Student: Which surface of the target does this binder cover?

Tutor: It covers a mostly helical surface of regulatory protein RecX from Alcaligenaceae, where nonpolar side chains lie among many charged ones. The structures here are models and the outcomes are computed, so every effect on binding is a prediction rather than a measurement.

Student: The target sequence is: MAGSTDDDFEQLAPDAADGQRRGFSRTGPSLKARAIGYLSRREHSRAELQRKLAPHTNPDDPDELTRVLDELEREKWQSNQRFAQSLVHRRAPKKGAAVVVQELRRHGVADDDVAAIHDQLRATEYDRAKAVWLRKFGAPPADSKEYARQMRFLASRGFSPAILRQILGDLDDFLE

The starting minibinder, 75 residues long, is: SDDDLTPEEKREKALRKYLVAYLKVQDRLAKRLRDLVEKGGSRAQMLEVLDMMEYLTGEAKEMVENGDPKDDEDD

Computed backbone of the complex, before any changes:
């Protein structure tokens, strides 16, 4: 029943009313307002918005969330493509292609967009892994123990084994 | 780079980024409201836009006063 009459505009003058002017306070902000609030902080996937908005849905309107999410996408407030670009920007400096691609898939980013991003990430993976390695270690491993330590660190970030061998060399070079 | 910033400098950078994004959203909502006014939109449509602008202003004010600028990475 919120918002049945709209004379709040005329009643904003000096009246010290209790703030019940638009029924807005009874139900809190709309799903769309909440979503735009999230989107003003950063890009979100559709799946993220669905999860964050779900607690605020009205059980008497079971299609409300889907309708709001479709509207946000139609009006270009929300875009999985923009979300994917934003995620890559935030993750790629510190993570390997496999980890980033897995995260994109969890968010429901379209397969074609994931494939294109994967190709881009593979092309830059050596330079990105080298930058992480330089910042963390800055020197080649002196022995097999340090080789294993450096390999574990970079592998835990998701960089491919082929790339890590390009940076660290083969283990055999330290066993002899 | 961001890795060289103190925690305080990181918070200030994140706040400025947020406020720029907030202003872009408000510009878009203001444009929508102007279109409704000029094209004879209903009072209900105008109030929907105004309510969104008011909510976002409150969010921005809270962010300036007390916000944690750390990126929200919930998945």
């Amino acid at each position: 029943m919120a918002g049945s009459t709209d004379d709040d505009f005329e009643q904003l003058a000096p009246d010290a009313a209790d703030g019940q002017r638009r029924g807005f306070s009874r139900t809190g902000p709309s799903l769309k307002a909440r979503a735009i609030g999230y989107l003003s902080r950063r890009e979100h996937s559709r799946a993220e918005l669905q999860r964050k908005l779900a607690p605020h849905t009205n059980p008497d309107d079971p299609d409300e969330l889907t309708r709001v999410l479709d509207e946000l996408e139609r009006e270009k407030w929300q875009s999985n493509q923009r979300f994917a670009q934003s995620l890559v920007h935030r993750r790629a400096p510190k993570k390997g292609a496999a980890v980033v691609v897995q995260e994109l898939r969890r968010h429901g980013v379209a397969d074609d967009d994931v494939a294109a991003i994967h190709d881009q990430l593979r092309a830059t993976e050596y330079d990105r892994a080298k930058a992480v390695w330089l910042r963390k270690f800055g020197a080649p491993p002196a022995d097999s123990k340090e080789y294993a330590r450096q390999m574990r660190f970079l592998a835990s970030r998701g960089f491919s084994p082929a790339i890590l061998r390009q940076i660290l060399g083969d283990l055999d070079d330290f066993l002899e | 780079s961001d890795d060289d910033l103190t925690p305080e400098e990181k918070r200030e950078k994140a706040l400025r980024k947020y406020l720029v994004a907030y202003l872009k959203v408000q510009d878009r909502l203001a444009k929508r409201l102007r279109d409704l006014v000029e094209k004879g939109g209903s009072r209900a449509q105008m109030l929907e836009v105004l309510d969104m602008m008011e909510y976002l202003t409150g969010e921005a004010k809270e962010m300036v006063e007390n916000g944690d600028p750390k990126d929200d990475e919930d998945d």

Each mutant is made from the incumbent, the best design so far, and compared with it. What do D72L and E73A do together?

Tutor: Predicted affinity holds level, so the start remains the incumbent. In the binder's tail loop, Asp72 only grazes target Arg41 and Lys52, and Glu73 grazes target Arg42. Leucine still brushes Arg41, while alanine has no lasting partner, so there seems little to lose.

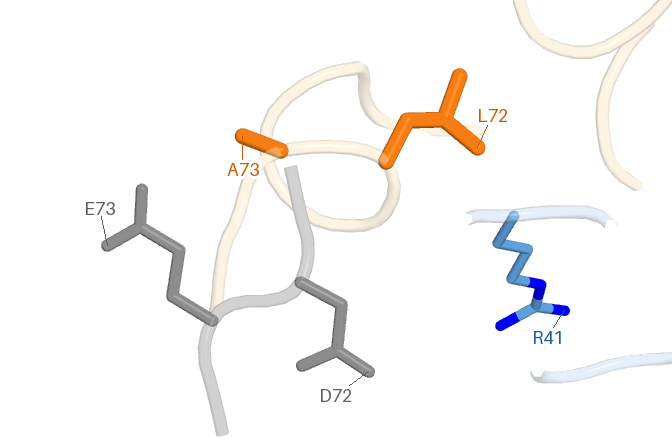
D72L and E73A near target Arg41, with the old binder overlaid on the new pose, old side chains gray, new ones orange and target residues blue. Only one of the repeated predictions is pictured each time, with dashes for its possible hydrogen bonds; only those that persist from model to model count as bonds in the text.

Student: What about Y55D?

Tutor: Predicted affinity falls sharply, and the substitution is dropped. Tyr55, on the binder's second helix, rests against target Pro29, Ala33 and Arg34. With aspartate, no reliable bound arrangement emerges. A short, charged side chain probably cannot replace the ring's broad packing surface, even beside an arginine.

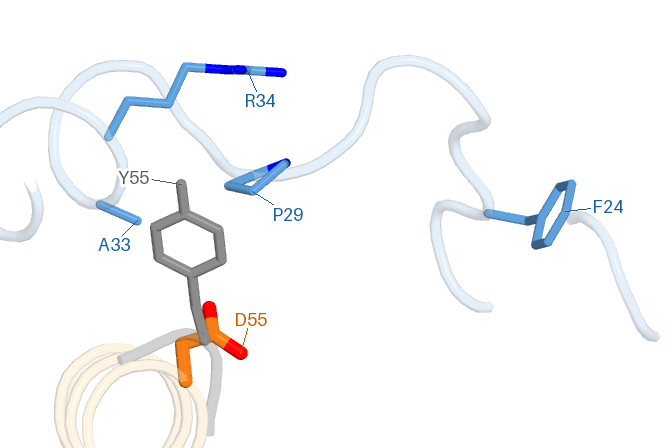
Y55D with target Phe24, Pro29, Ala33 and Arg34.

Student: And D75G?

Tutor: It is computed to be neutral and is not kept. The binder's terminal Asp75 makes a backbone hydrogen bond with target Arg51 but sits near the similarly charged target Glu48. Glycine does neither, so a lost bond and a relieved repulsion may cancel.

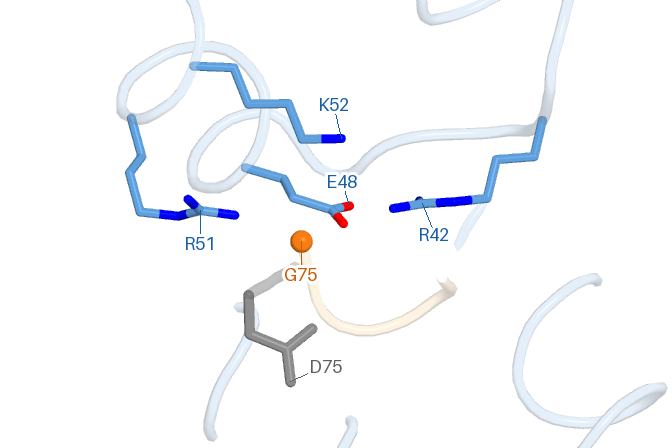
D75G with target Arg42, Glu48, Arg51 and Lys52, the old binder overlaid on the new pose.

Student: How does R28K with R43K fare?

Tutor: The pair is predicted to impair binding, so the incumbent stays. Arg28, on the binder's first helix, lies against target Trp77 and hydrogen-bonds to the backbone of target Glu75. Lysine keeps only the packing. On the second helix, R43K removes a faint contact with target Asp6. The binder also shifts, and neither substitution can be blamed alone.

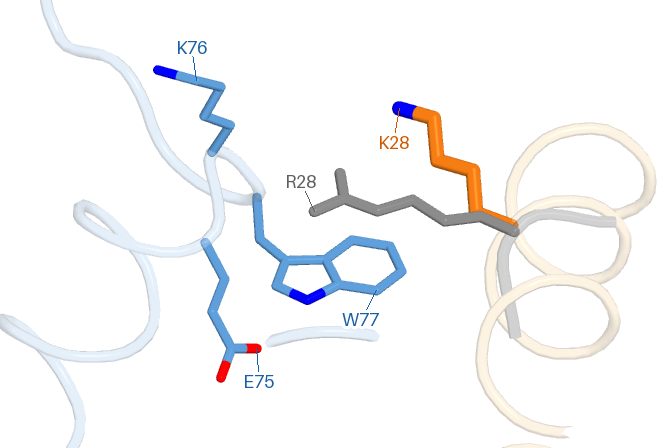
R28K with target Glu75, Lys76 and Trp77.

Student: What happens with R28H and K70D?

Tutor: Together they are computed to be strongly unfavorable and are discarded. Beforehand, binder Arg28 meets target Glu75 and Trp77, and Lys70 in the tail skims target Arg41. The mutant cannot be placed on the target with confidence, so there are no new contacts to show which substitution matters.

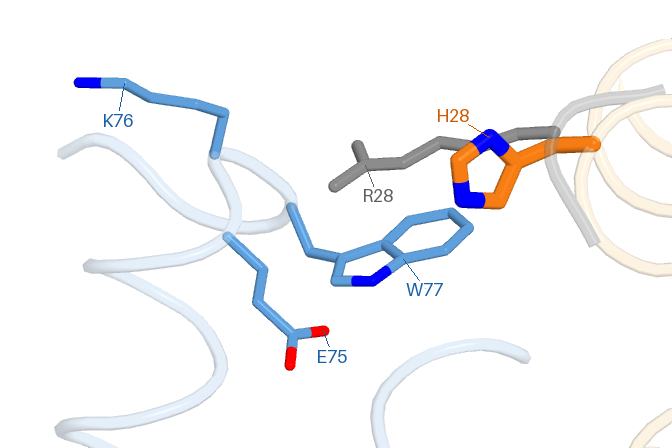
R28H with target Glu75, Lys76 and Trp77.

Student: And two tyrosines, L47Y and D75Y?

Tutor: Predicted affinity is about the same, and neither is retained. On the second helix, position 47 trades packing against target Asp6 for packing against target Phe24 and a hydrogen bond to its backbone. Binder Tyr75 leaves target Glu48 and Arg51 and just reaches Arg91. Binder Asp3 also loses its salt bridge with target Arg135, so gains and losses may balance.

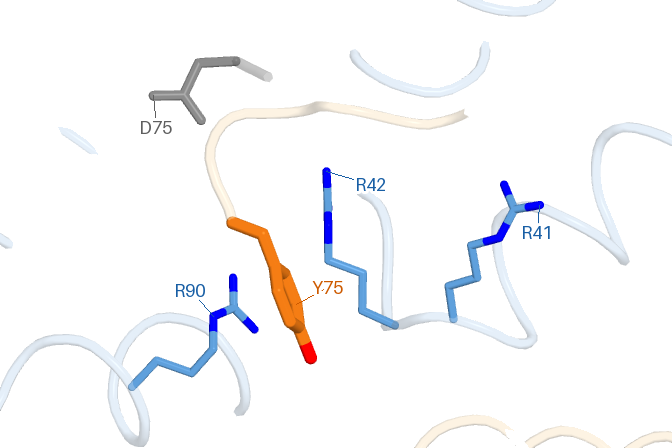
D75Y with target Arg41, Arg42 and Arg90, the old binder overlaid on the new pose.

Student: What comes of M52Y with D74N?

Tutor: This mutant is predicted to impair binding severely and is set aside. Met52, on the second helix, sits against target Lys32 and Ala33, while Asp74 in the tail has a backbone hydrogen bond with target Arg42. Afterward, no dependable complex is modeled. A rigid ring might crowd the methionine's site, but the paired substitution leaves that unproven.

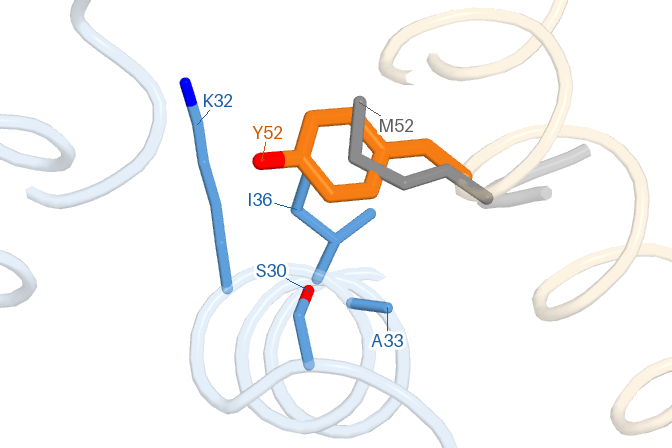
M52Y with target Ser30, Lys32, Ala33 and Ile36.

Student: What about E59L?

Tutor: Predicted affinity rises, and this mutant becomes the incumbent. Glu59, on the second helix, has no stable target partner, whereas leucine lightly touches target Gly37. A nonpolar group may suit the surface exposed at a glycine better than a carboxylate does, though so faint a contact explains little.

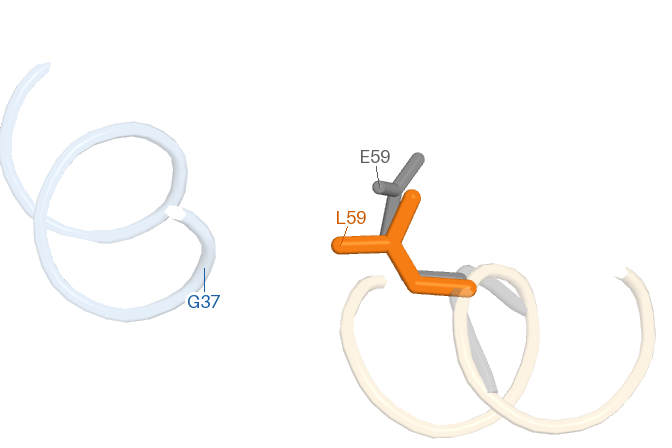
E59L with target Gly37.

Student: How does M52I compare?

Tutor: It is predicted to improve binding and joins E59L in the incumbent. Isoleucine preserves methionine's packing with target Lys32 and Ala33 and adds Ile36. Its compact, branched shape plausibly fits this nonpolar patch more closely.

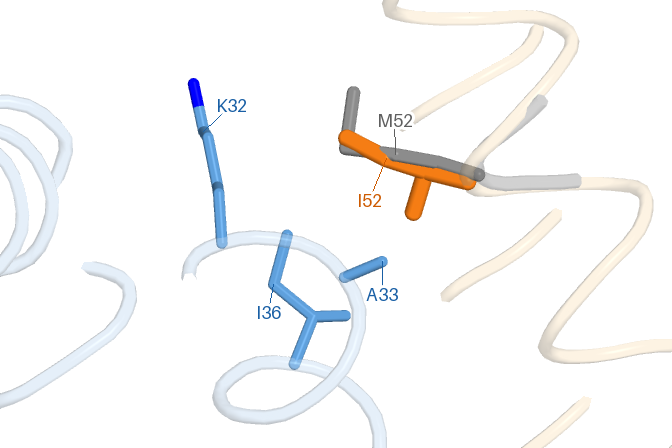
M52I with target Lys32, Ala33 and Ile36.

Student: And G41A?

Tutor: Predicted affinity is essentially unchanged, so glycine stays. This binder loop position makes no persistent target contact with either residue, and the added methyl apparently has nothing to engage.

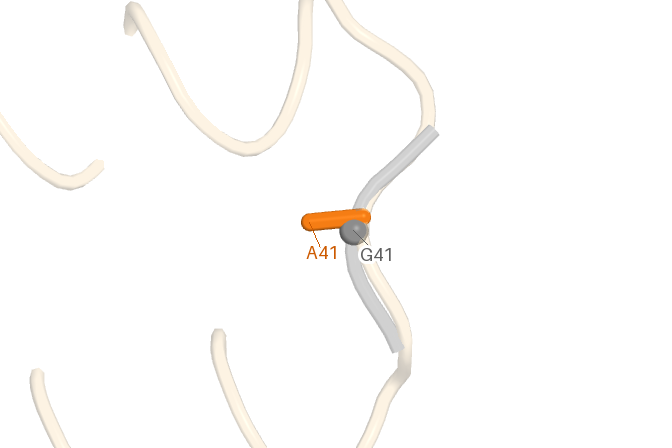
G41A, with no target residue close enough to be drawn.

Student: What does D75L do?

Tutor: The computed effect is neutral, leaving the incumbent as it is. In this background, binder Asp75 only brushes target Arg91. Leucine makes a backbone hydrogen bond with that residue, but a bond at a presumably mobile chain end may be worth little.

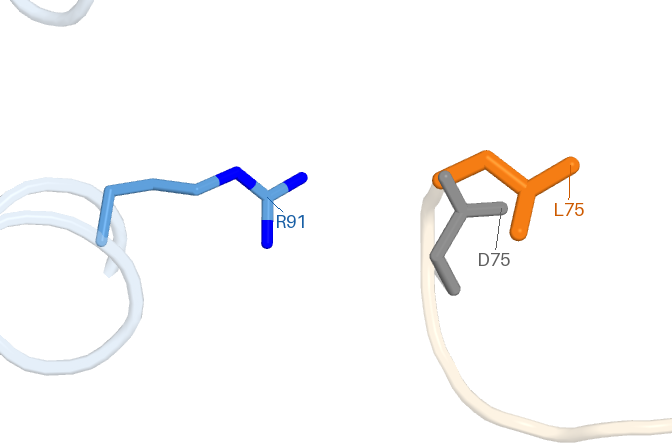
D75L with target Arg91.

Student: How about D68W?

Tutor: Predicted affinity neither rises nor falls appreciably, so it is not adopted. Asp68, in the binder's tail, forms a salt bridge with target Arg41. Tryptophan lies against that arginine instead, and binder Tyr18 gains packing with target Ser40. This looks like an even trade of charge pairing for surface contact.

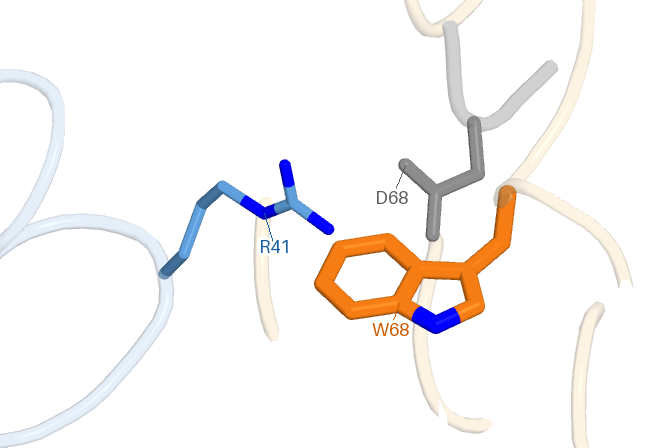
D68W with target Arg41.

Student: What about the charge reversal D72K?

Tutor: It is predicted to leave binding much as it is, and is not carried forward. Binder Asp72 grazes target Arg42, while lysine finds no regular partner. Binder Asp74 gains a salt bridge with Arg42, suggesting that the tail's acidic residues can cover for one another.

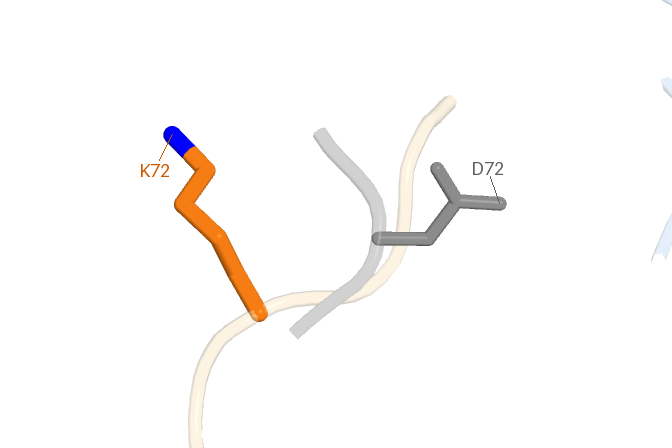
D72K, with the old binder overlaid on the new pose and no target residue close enough to be drawn.

Student: And L56W?

Tutor: Predicted affinity falls steeply, so leucine stays. Leu56, on the second helix, nestles against target Ile36, and the tryptophan mutant has no convincing bound position. Both residues are hydrophobic, so the likely problem is fitting a large ring between closely packed helices.

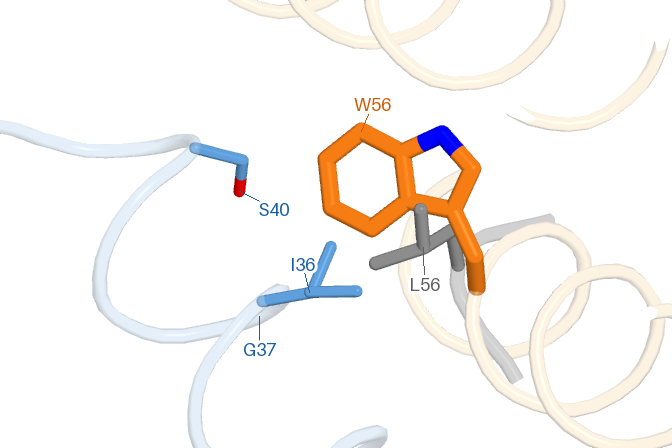
L56W with target Ile36, Gly37 and Ser40.

Student: What does R28E do?

Tutor: It is computed to be neutral, and the incumbent keeps arginine. Glutamate loses the hydrogen bond to the backbone of target Glu75 but still lies against target Trp77. Binder Arg32 gains a salt bridge with Glu75, which may compensate. The hydrogen bond is therefore dispensable in this background, so its loss alone is a doubtful explanation for the earlier lysine and histidine mutants.

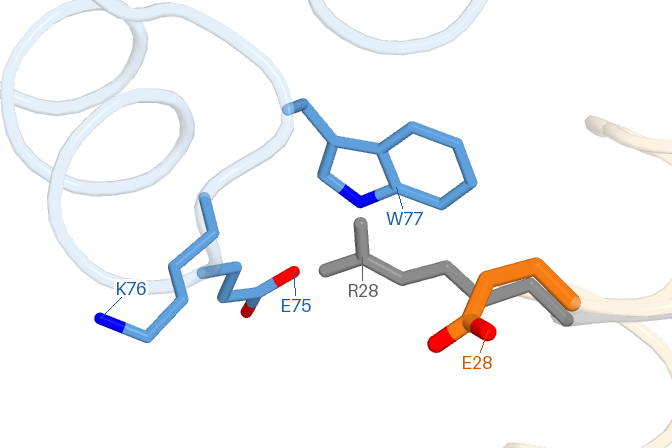
R28E with target Glu75, Lys76 and Trp77.

Student: How do M63Y and D68L fare together?

Tutor: They are computed to be favorable, and both enter the incumbent. On the second helix, Tyr63 only skims target Arg41, as methionine does. Binder Leu68 replaces the salt bridge to Arg41 with packing. Binder Pro69 gains packing and a backbone hydrogen bond with that arginine, and binder Tyr18 settles against target Ser40. Enclosing Arg41 more fully may explain the gain. However, tryptophan also packs from position 68 without benefit, and neither substitution earns the credit alone.

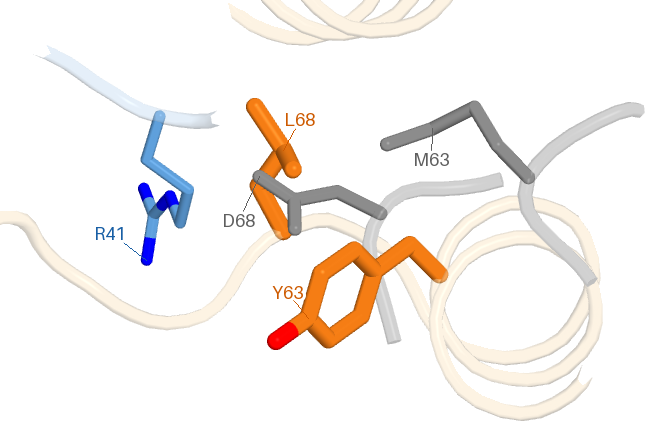
D68L and M63Y with target Arg41.

Student: Which design is best overall?

Tutor: The one carrying M52I, E59L, M63Y and D68L. Its predicted affinity is far above that of the start, and its interface is modeled with confidence.

Its sequence is: SDDDLTPEEKREKALRKYLVAYLKVQDRLAKRLRDLVEKGGSRAQMLEVLDIMEYLTGLAKEYVENGLPKDDEDD

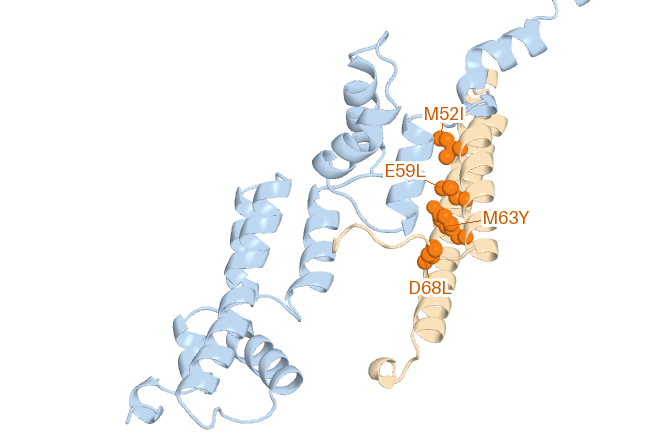
The whole final complex, with the target pale blue, the binder pale orange and side chains that differ from the start as orange spheres.

Student: So what does this target want from a binder?

Tutor: The predictions favor closely fitted, largely nonpolar side chains along the target stretch from Pro29 to Gly37. On the binder's second helix, that means branched Ile52, aromatic Tyr55, moderately sized Leu56, and leucine rather than glutamate at 59. On the first helix, Val25, Arg28 and Leu29 cover target Trp77, while Tyr18 meets target Ser40 and Arg41.

Around that arginine, the predictions favor binder Tyr63 and Leu68 as a pair, with Pro69 alongside. Binder Asp71 through Asp74 form salt bridges among target Arg42, Lys52, Arg90 and Arg91, although the substitutions tried at binder positions 72, 73 and 75 make little difference in earlier backgrounds.

The predictions argue against aspartate at 55 and tryptophan at 56. They also disfavor M52Y with D74N, R28H with K70D, and R28K with R43K, though these warnings apply to the pairs.